Reading a minibinder design against archaeal eL20, one substitution at a time

Our target is the large ribosomal subunit protein eL20 from Archaea, a component of the ribosome; the chain shown may be only one domain of it. Against it we place a 77-residue minibinder made of three helices. Every structure and every verdict on binding here is computed; nothing has been measured at the bench.

Target sequence: MKAFEVSGQFIESHRKWQPFALEVAAADESAAKEKTLALMGSRHKVKRKNIQIVVVKSLRVEEVTDHAVRHMLEAKK

Starting binder sequence: SEEEEERELEEILERLVSIVRGLIEAGLIEEASRLARFVLRRLERLFSPSMRRRIRRMRRRMARLLAEAEEEARRRQ

Predicted structure:
């Protein structure tokens, strides 16, 4: 289990792209992308075609700011 | 390693350029500018100081691309 920062942009209603950044715990980059698409879809009611991922970067545990993600990584160690 | 970090950064920067060019072609220049600034700022935080020169170089390249796009848009209308 690794931590990733995923960032990019998505389209809200009214045709305007909005930047986003979030952290996820996942096994690899592919899983991090899929989890991000699911989270963005759930949170913002946007279809996958309206989400563009630009950055997928692995994080060391000390770089993680999301408490749930950090806790999950530390518990698994 | 620094070599892995450099390769990782280059892949992200190539994706950013591709997306920015696509937004410019679609007439979404403000969105392209906002995405470029957002992503490059995130990369400065995520990568080691040794990558600053590459990120700064890309920031200058983005500034040129966006300035050219703004001028082109004004000439048409």
């Amino acid at each position: 289990m690794k931590a990733f920062e995923v960032s990019g942009q998505f389209i809200e209603s009214h045709r305007k792209w909005q930047p986003f950044a979030l952290e996820v715990a996942a096994a690899d980059e592919s899983a991090a992308k899929e989890k991000t698409l699911a989270l963005m879809g759930s949170r913002h009611k946007v279809k996958r075609k309206n989400i563009q991922i630009v950055v997928v970067k692995s994080l060391r545990v000390e770089e993680v700011t999301d408490h749930a993600v950090r806790h999950m990584l530390e518990a698994k160690k | 390693s620094e070599e892995e970090e450099e390769r990782e950064l280059e892949e992200i920067l190539e994706r950013l350029v591709s997306i920015v060019r696509g937004l410019i072609e679609a007439g979404l220049i403000e969105e392209a500018s906002r995405l470029a600034r957002f992503v490059l700022r995130r990369l400065e935080r995520l990568f080691s100081p040794s990558m600053r020169r590459r990120i700064r170089r890309m920031r200058r390249r983005m500034a040129r691309l966006l300035a050219e796009a703004e001028e082109e848009a004004r000439r048409r209308q």

The site is built mostly from target strands. One stretch, I53 to K57, offers a run of valines ending in a lysine. Beside it lie E5 and S7, then G8 and Q9, then K16 and W17 in a loop, then P19, F20 and A21. E29 sits on a nearby helix. So the surface is largely greasy, with charges around it.

The starting binder meets this site with helices 1 and 2. On helix 1, I12 and L16 cover V55 and V54, while L23 rests on W17. On helix 2, F38 covers P19, F20 and A21, L43 reaches V55, and L46 lies against E5 and K57. Two arginines add polar contacts: R34 hydrogen-bonds to the backbone of W17, and R42 forms a salt bridge with the target's E5. Helix 3 faces away from the target. This is our first parent sequence.

The first candidate carries E31F+L46Y+F47L, on helix 2 and the loop that follows it. It is predicted to impair binding severely. In the parent, E31 lies against W17, L46 against E5 and K57, and F47 against K57. The modelled complex no longer settles into a convincing arrangement, so there are no new contacts to read, and the three substitutions cannot be told apart. The parent stays.

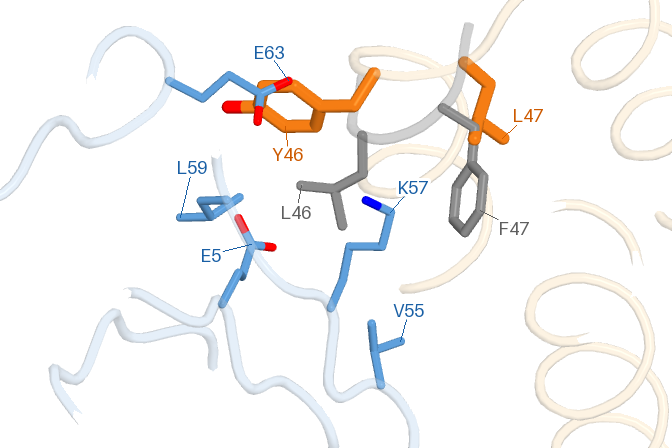
L46Y and F47L, laid onto the earlier design's pose, near target residues E5, V55, K57, L59 and E63; old side chains are gray, new ones orange and the target's blue. Throughout, dashed lines are the polar contacts of just the one model drawn; the text goes by what most predictions agree on, which may be fewer bonds.

Next comes R15P+E31H+F47M, touching helix 1, helix 2 and the loop. The modelled interaction gets far weaker. R15 only grazes I53 and V54 in the parent, but it sits within a helix, and proline is a poor fit there; that is a likely reason, though the other two changes may contribute. Again the placement is unconvincing, and the parent is kept.

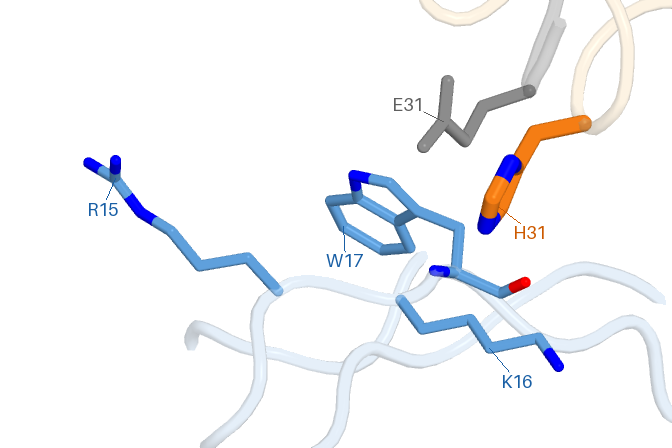
E31H near target residues R15, K16 and W17.

The third candidate is a single substitution, R61L, on helix 3. It is expected to leave binding about where it was. Neither the arginine nor the leucine has a steady contact with the target, which fits a position facing away from the site. The parent sequence does not change.

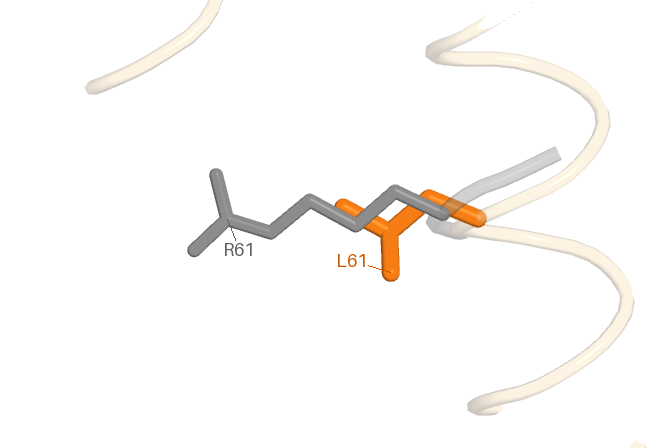
R61L, with no target residue close enough to be drawn.

Now I19V+E31D, one substitution on helix 1 and one on helix 2. The pair is predicted to improve binding, and both are carried forward. V19 keeps the light contacts that I19 had with Q9, Q52 and V54. D31 still lies against W17 and now also hydrogen-bonds to its backbone. That added bond may help, but the two changes arrive together, so neither can claim the gain.

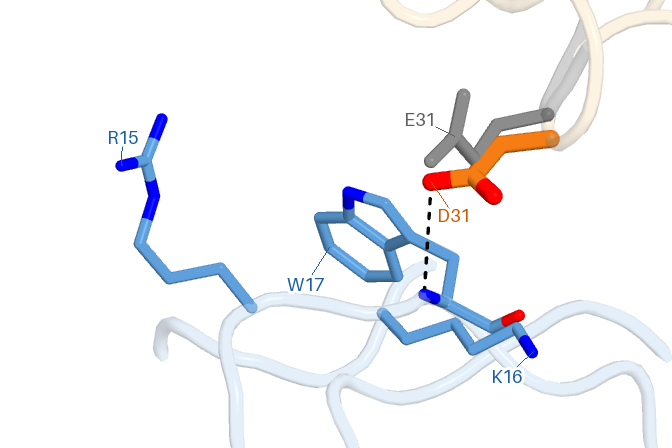
E31D near target residues R15, K16 and W17.

On this new parent we try V19L+L35Y, again one change on each of the first two helices. This is expected to hurt binding badly. V19 has only light contacts, while L35 sits against Q9. The larger tyrosine may be too bulky for that spot, but with no convincing pose and two changes at once, that stays a guess. We return to the parent.

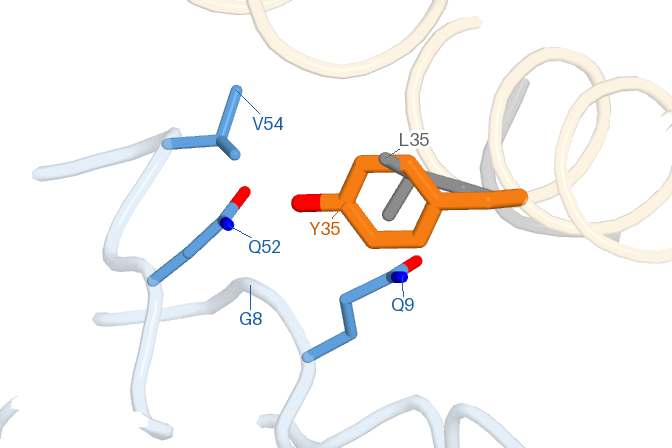
L35Y near target residues G8, Q9, Q52 and V54.

The next candidate is R34H+F38I+L46I, all on helix 2. Its modelled interaction is much weaker than the parent's. H34 still touches P19 but loses the hydrogen bond to the backbone of W17. I38 keeps P19 but gives up F20 and A21. I46, by contrast, holds E5 and K57 and adds L59. The losses at 34 and 38 are the likelier causes, though they are not separated here. None of the three is kept.

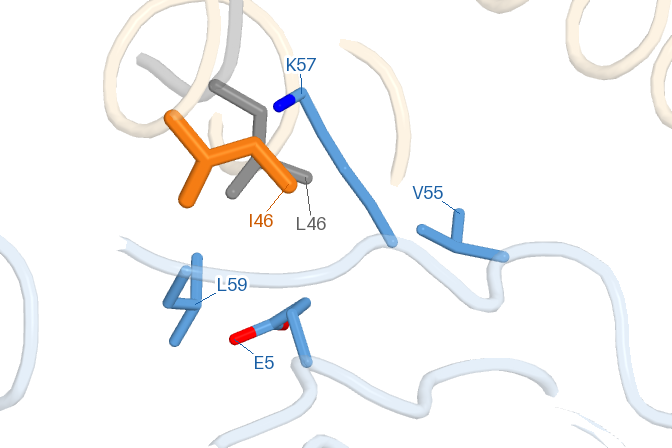
L46I near target residues E5, V55, K57 and L59.

L28E follows, in the loop between helices 1 and 2. It is predicted to improve binding, and it joins the parent. The contacts do not account for this: L28 only brushes W17, and E28 has no steady partner at all. One possible reason is charge, since R15 and K16 of the target are basic and lie in this neighbourhood.

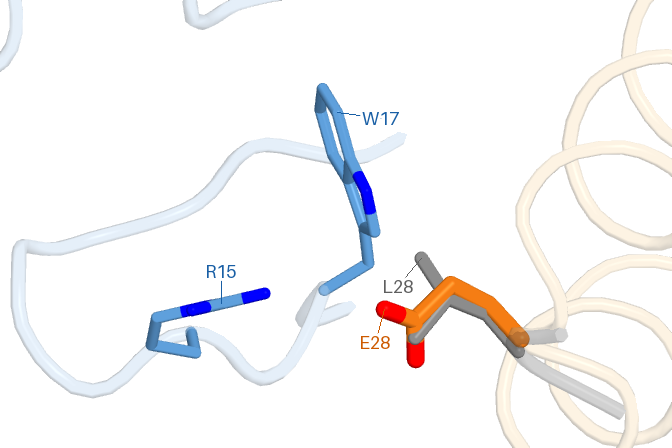
L28E near target residues R15 and W17.

Next is V19P+L46F, on helix 1 and helix 2. Binding is expected to suffer heavily. Position 19 lies inside a helix, where proline tends to disrupt the backbone, and that may be enough to spoil the fit. L46F cannot be judged from this pair, because no reliable pose remains. The parent keeps V19 and L46.

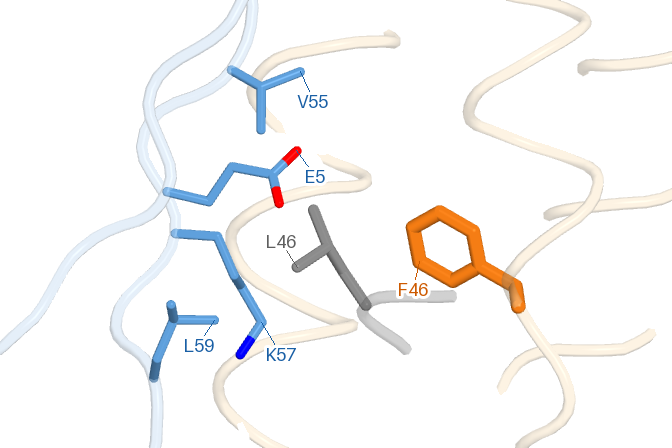
L46F, laid onto the earlier design's pose, near target residues E5, V55, K57 and L59.

Then a single substitution on helix 2, F38K. It is predicted to impair binding. The phenylalanine covers P19, F20 and A21; the lysine merely grazes P19. The hydrogen bonds from D31 and R34 to the backbone of W17 disappear as well, and new bonds from E8 to S58 do not make up for it. A charged side chain probably suits this greasy patch poorly. F38 stays.

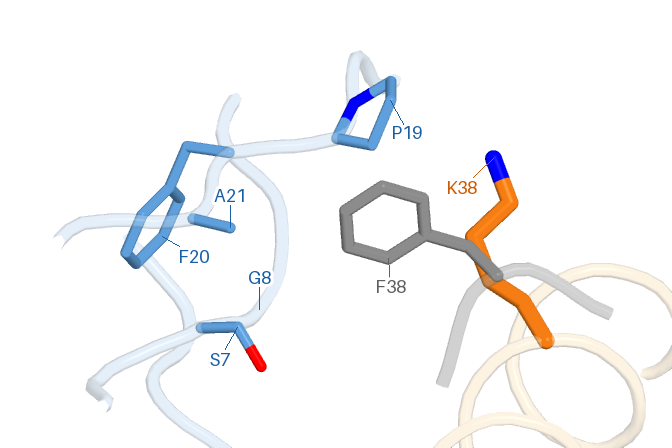
F38K near target residues S7, G8, P19, F20 and A21.

D31S+R34T+L35I changes three neighbours on helix 2. Predicted binding holds roughly level. Both hydrogen bonds to the backbone of W17 are lost, and S31 touches K16 and W17 only lightly. T34 still meets P19, I35 meets G8 as well as Q9, and E28 now forms a salt bridge with K16. That new charge pairing may offset some of the loss. With no gain, the parent is unchanged.

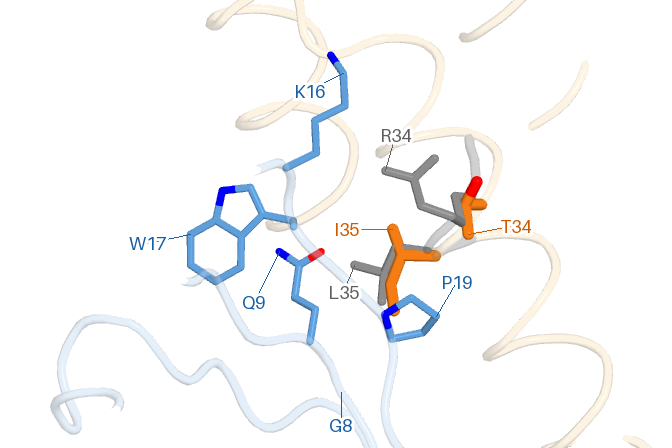
L35I and R34T near target residues G8, Q9, K16, W17 and P19.

The next candidate, E8R+I12V+F38M, has two substitutions on helix 1 and one on helix 2. The modelled interaction gets weaker. E8 pairs with K57 in the parent, whereas R8 just touches E29. V12 has a lighter hold on V55 than I12 had. M38 reaches S7, G8 and P19 but leaves F20 and A21. Losing the opposite charge beside K57 is one plausible cost among several. All three are dropped.

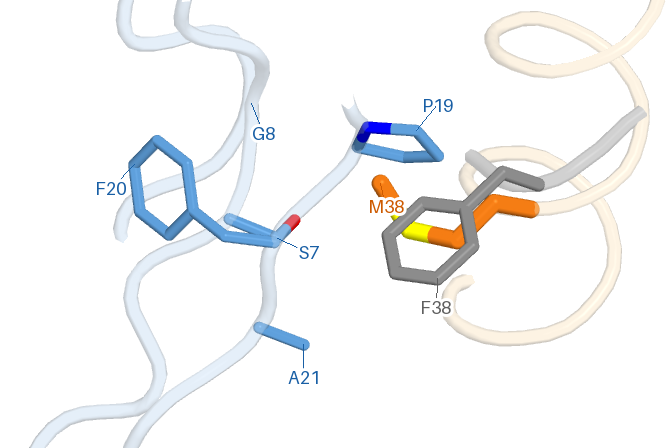
F38M near target residues S7, G8, P19, F20 and A21.

A26R+R54M puts one change near the end of helix 1 and one on helix 3. It is expected to make little difference. R26 gains only a light touch on Q52, and position 54 has no steady contact before or after. The salt bridge from E8 to K57 drops out of the model, yet the prediction hardly moves. The parent stands.

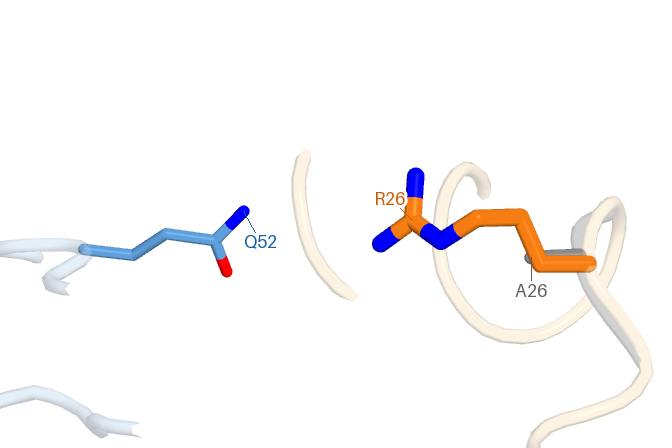
A26R near target residue Q52.

L43I is a lone substitution on helix 2. Predicted binding is essentially unchanged. I43 meets V55 more lightly than L43 did, and some contacts around W17, P19 and A21 fade. Meanwhile the binder's own E5 pairs with K57, and its R7 pairs with E29. Both side chains are greasy and similar in size, which may be why the swap is tolerated. L43 remains.

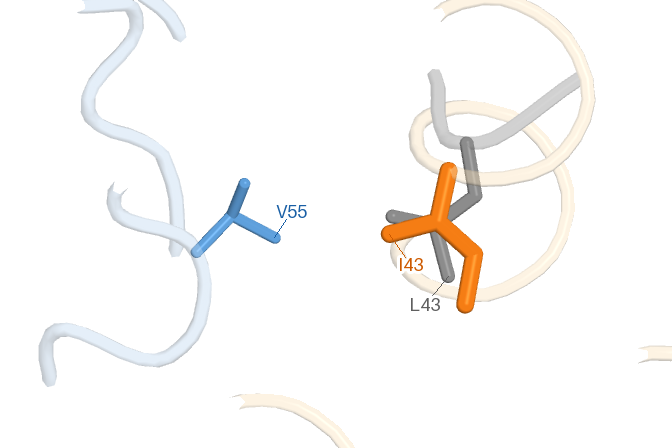
L43I near target residue V55.

V19I+L65M combines helix 1 with helix 3. No real change in binding is predicted. I19 rests on Q52, a slightly firmer contact than V19 makes there, while position 65 has no steady contact in either form. The salt bridge between E8 and K57 is missing again, and so is R42's contact with A21. The parent is retained.

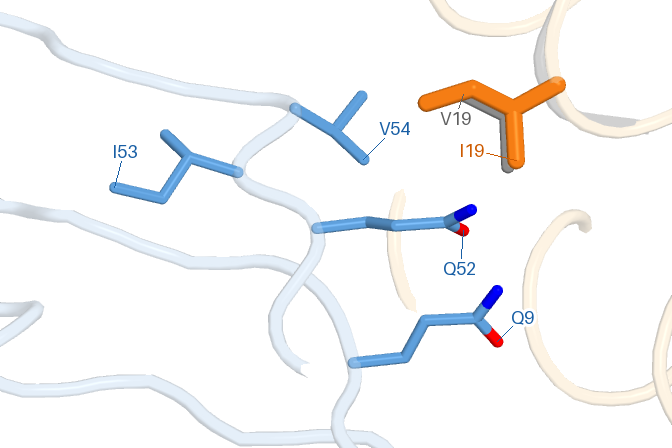
V19I near target residues Q9, Q52, I53 and V54.

Now L23N+A26R+R54M, which adds a helix 1 substitution to a pair we have already seen. The modelled interaction gets stronger, and all three enter the parent. L23 lies against W17; N23 instead hydrogen-bonds to Q9. E28 also gains a hydrogen bond to W17, and L35 reaches G8. Since A26R+R54M made little difference on this same parent, the improvement points to L23N, perhaps because a polar side chain can pair with Q9. It has not been tried alone, however.

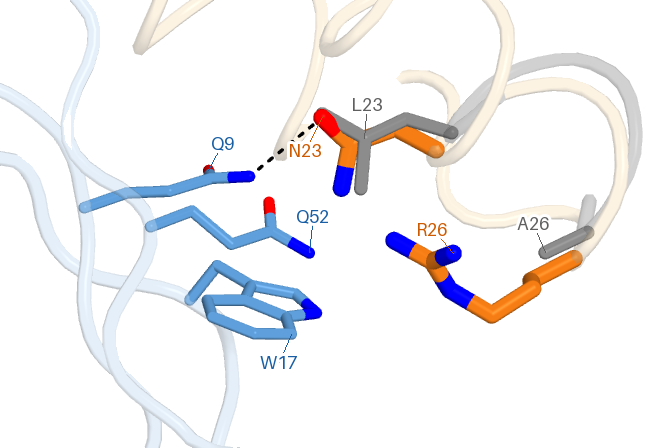
L23N and A26R near target residues Q9, W17 and Q52.

L16F, on helix 1, is tested on this updated parent. It is expected neither to help nor to hurt noticeably. Leucine and phenylalanine both lie against V54, and R15 simply moves its hydrogen bond from the backbone of V54 to that of I53. The spot seems to accept either greasy side chain. L16 is kept.

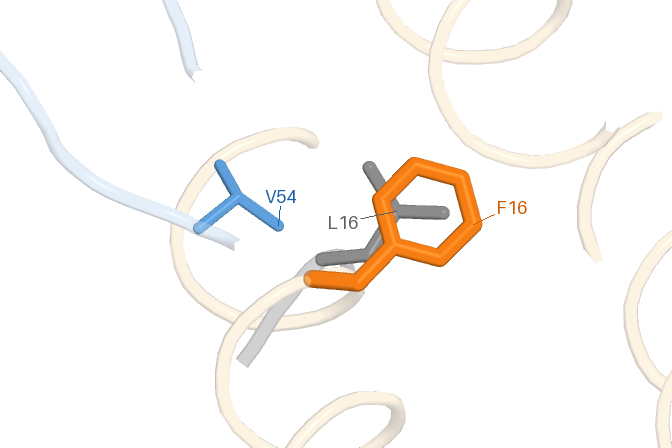
L16F near target residue V54.

L35A+L43I+L46S trims three leucines on helix 2. This is predicted to impair binding. A35 only skims Q9 and loses G8, I43 has a lighter contact with V55, and S46 keeps K57 but loses E5. L43I alone was neutral on an earlier parent, so the smaller side chains at 35 and 46 are the likelier culprits, together or singly. The three leucines stay.

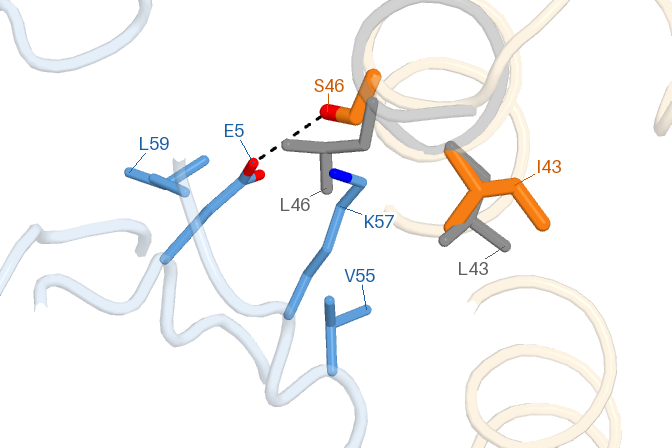
L46S and L43I near target residues E5, V55, K57 and L59.

V19I returns, this time alone. Predicted binding stays about the same. Isoleucine keeps the contact with V54 and adds one with Q52, but the extra touch brings no visible benefit. Valine and isoleucine look interchangeable here, and V19 stays.

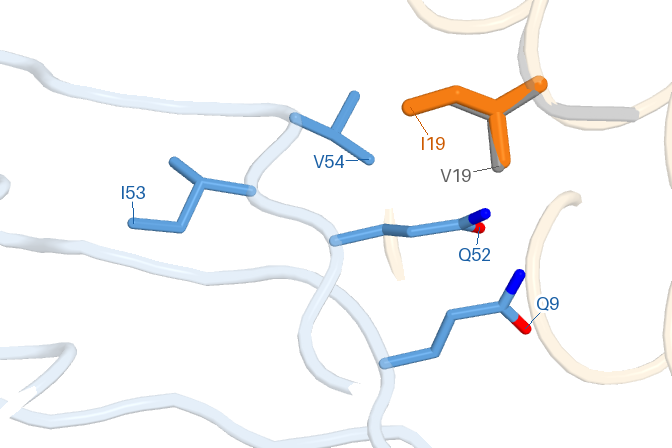
V19I near target residues Q9, Q52, I53 and V54.

D31E, on helix 2, also comes alone. The prediction is close to a tie with the parent. E31 still rests against K16 and W17, but its hydrogen bond to the backbone of W17 is gone, as is the one from R34. Keeping the acidic charge beside K16 may be part of why the loss goes unpunished. D31 is retained.

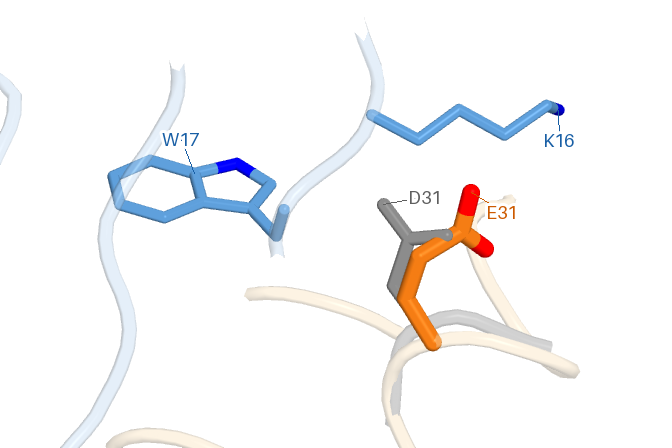
D31E near target residues K16 and W17.

The best design overall is therefore the parent that carries I19V, L23N, A26R, L28E, E31D and R54M together. It is predicted to bind far better than the starting design, and its modelled interface is a confident one.

Best binder sequence: SEEEEERELEEILERLVSVVRGNIERGEIEDASRLARFVLRRLERLFSPSMRRMIRRMRRRMARLLAEAEEEARRRQ

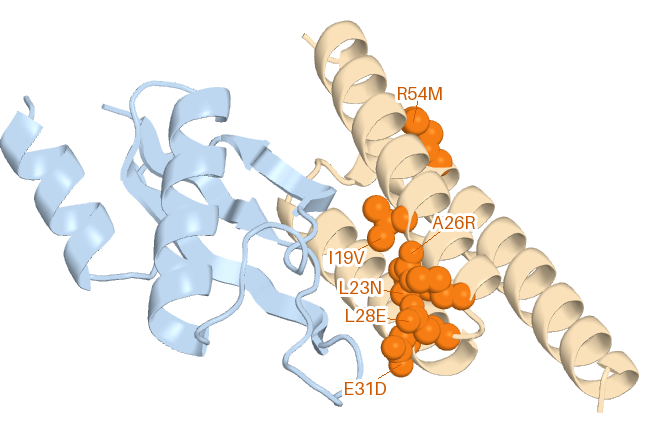
The whole final complex, with the target in pale blue, the binder in pale orange, and the side chains that differ from the start as orange spheres.

What does this target want from a binder? The predictions favor a greasy core on two helices. I12, L16 and L43 cover V54 and V55; phenylalanine is tolerated at 16 and isoleucine at 43. Position 19 accepts valine or isoleucine. L35 and L46 are best left as leucines: candidates with alanine or tyrosine at 35, or serine, phenylalanine or tyrosine at 46, all do worse, though always alongside other changes. Isoleucine at 35 sits in a neutral combination.

F38 is the clearest single need. It covers P19, F20 and A21, and lysine there is predicted to hurt on its own; isoleucine and methionine appear only in weaker combinations.

Around that core, the predictions favor polar and acidic side chains near Q9, K16 and W17. N23 and E28 come with predicted gains, and an acid at 31 suits the spot, although serine is tolerated in one combination. R34 bonds to the backbone of W17, but that bond can vanish without a clear penalty. E8 beside K57 and R42 beside the target's E5 make sensible charge pairs; R42 is never varied, so its worth is untested.

What to avoid, on these predictions, is proline inside helix 1, charge on the patch under F38, and shrinking several core leucines at once. Changes on helix 3, at 54, 61 and 65, bring no visible benefit of their own. All of this is modelled guidance, and whether any of these designs truly binds remains to be tested.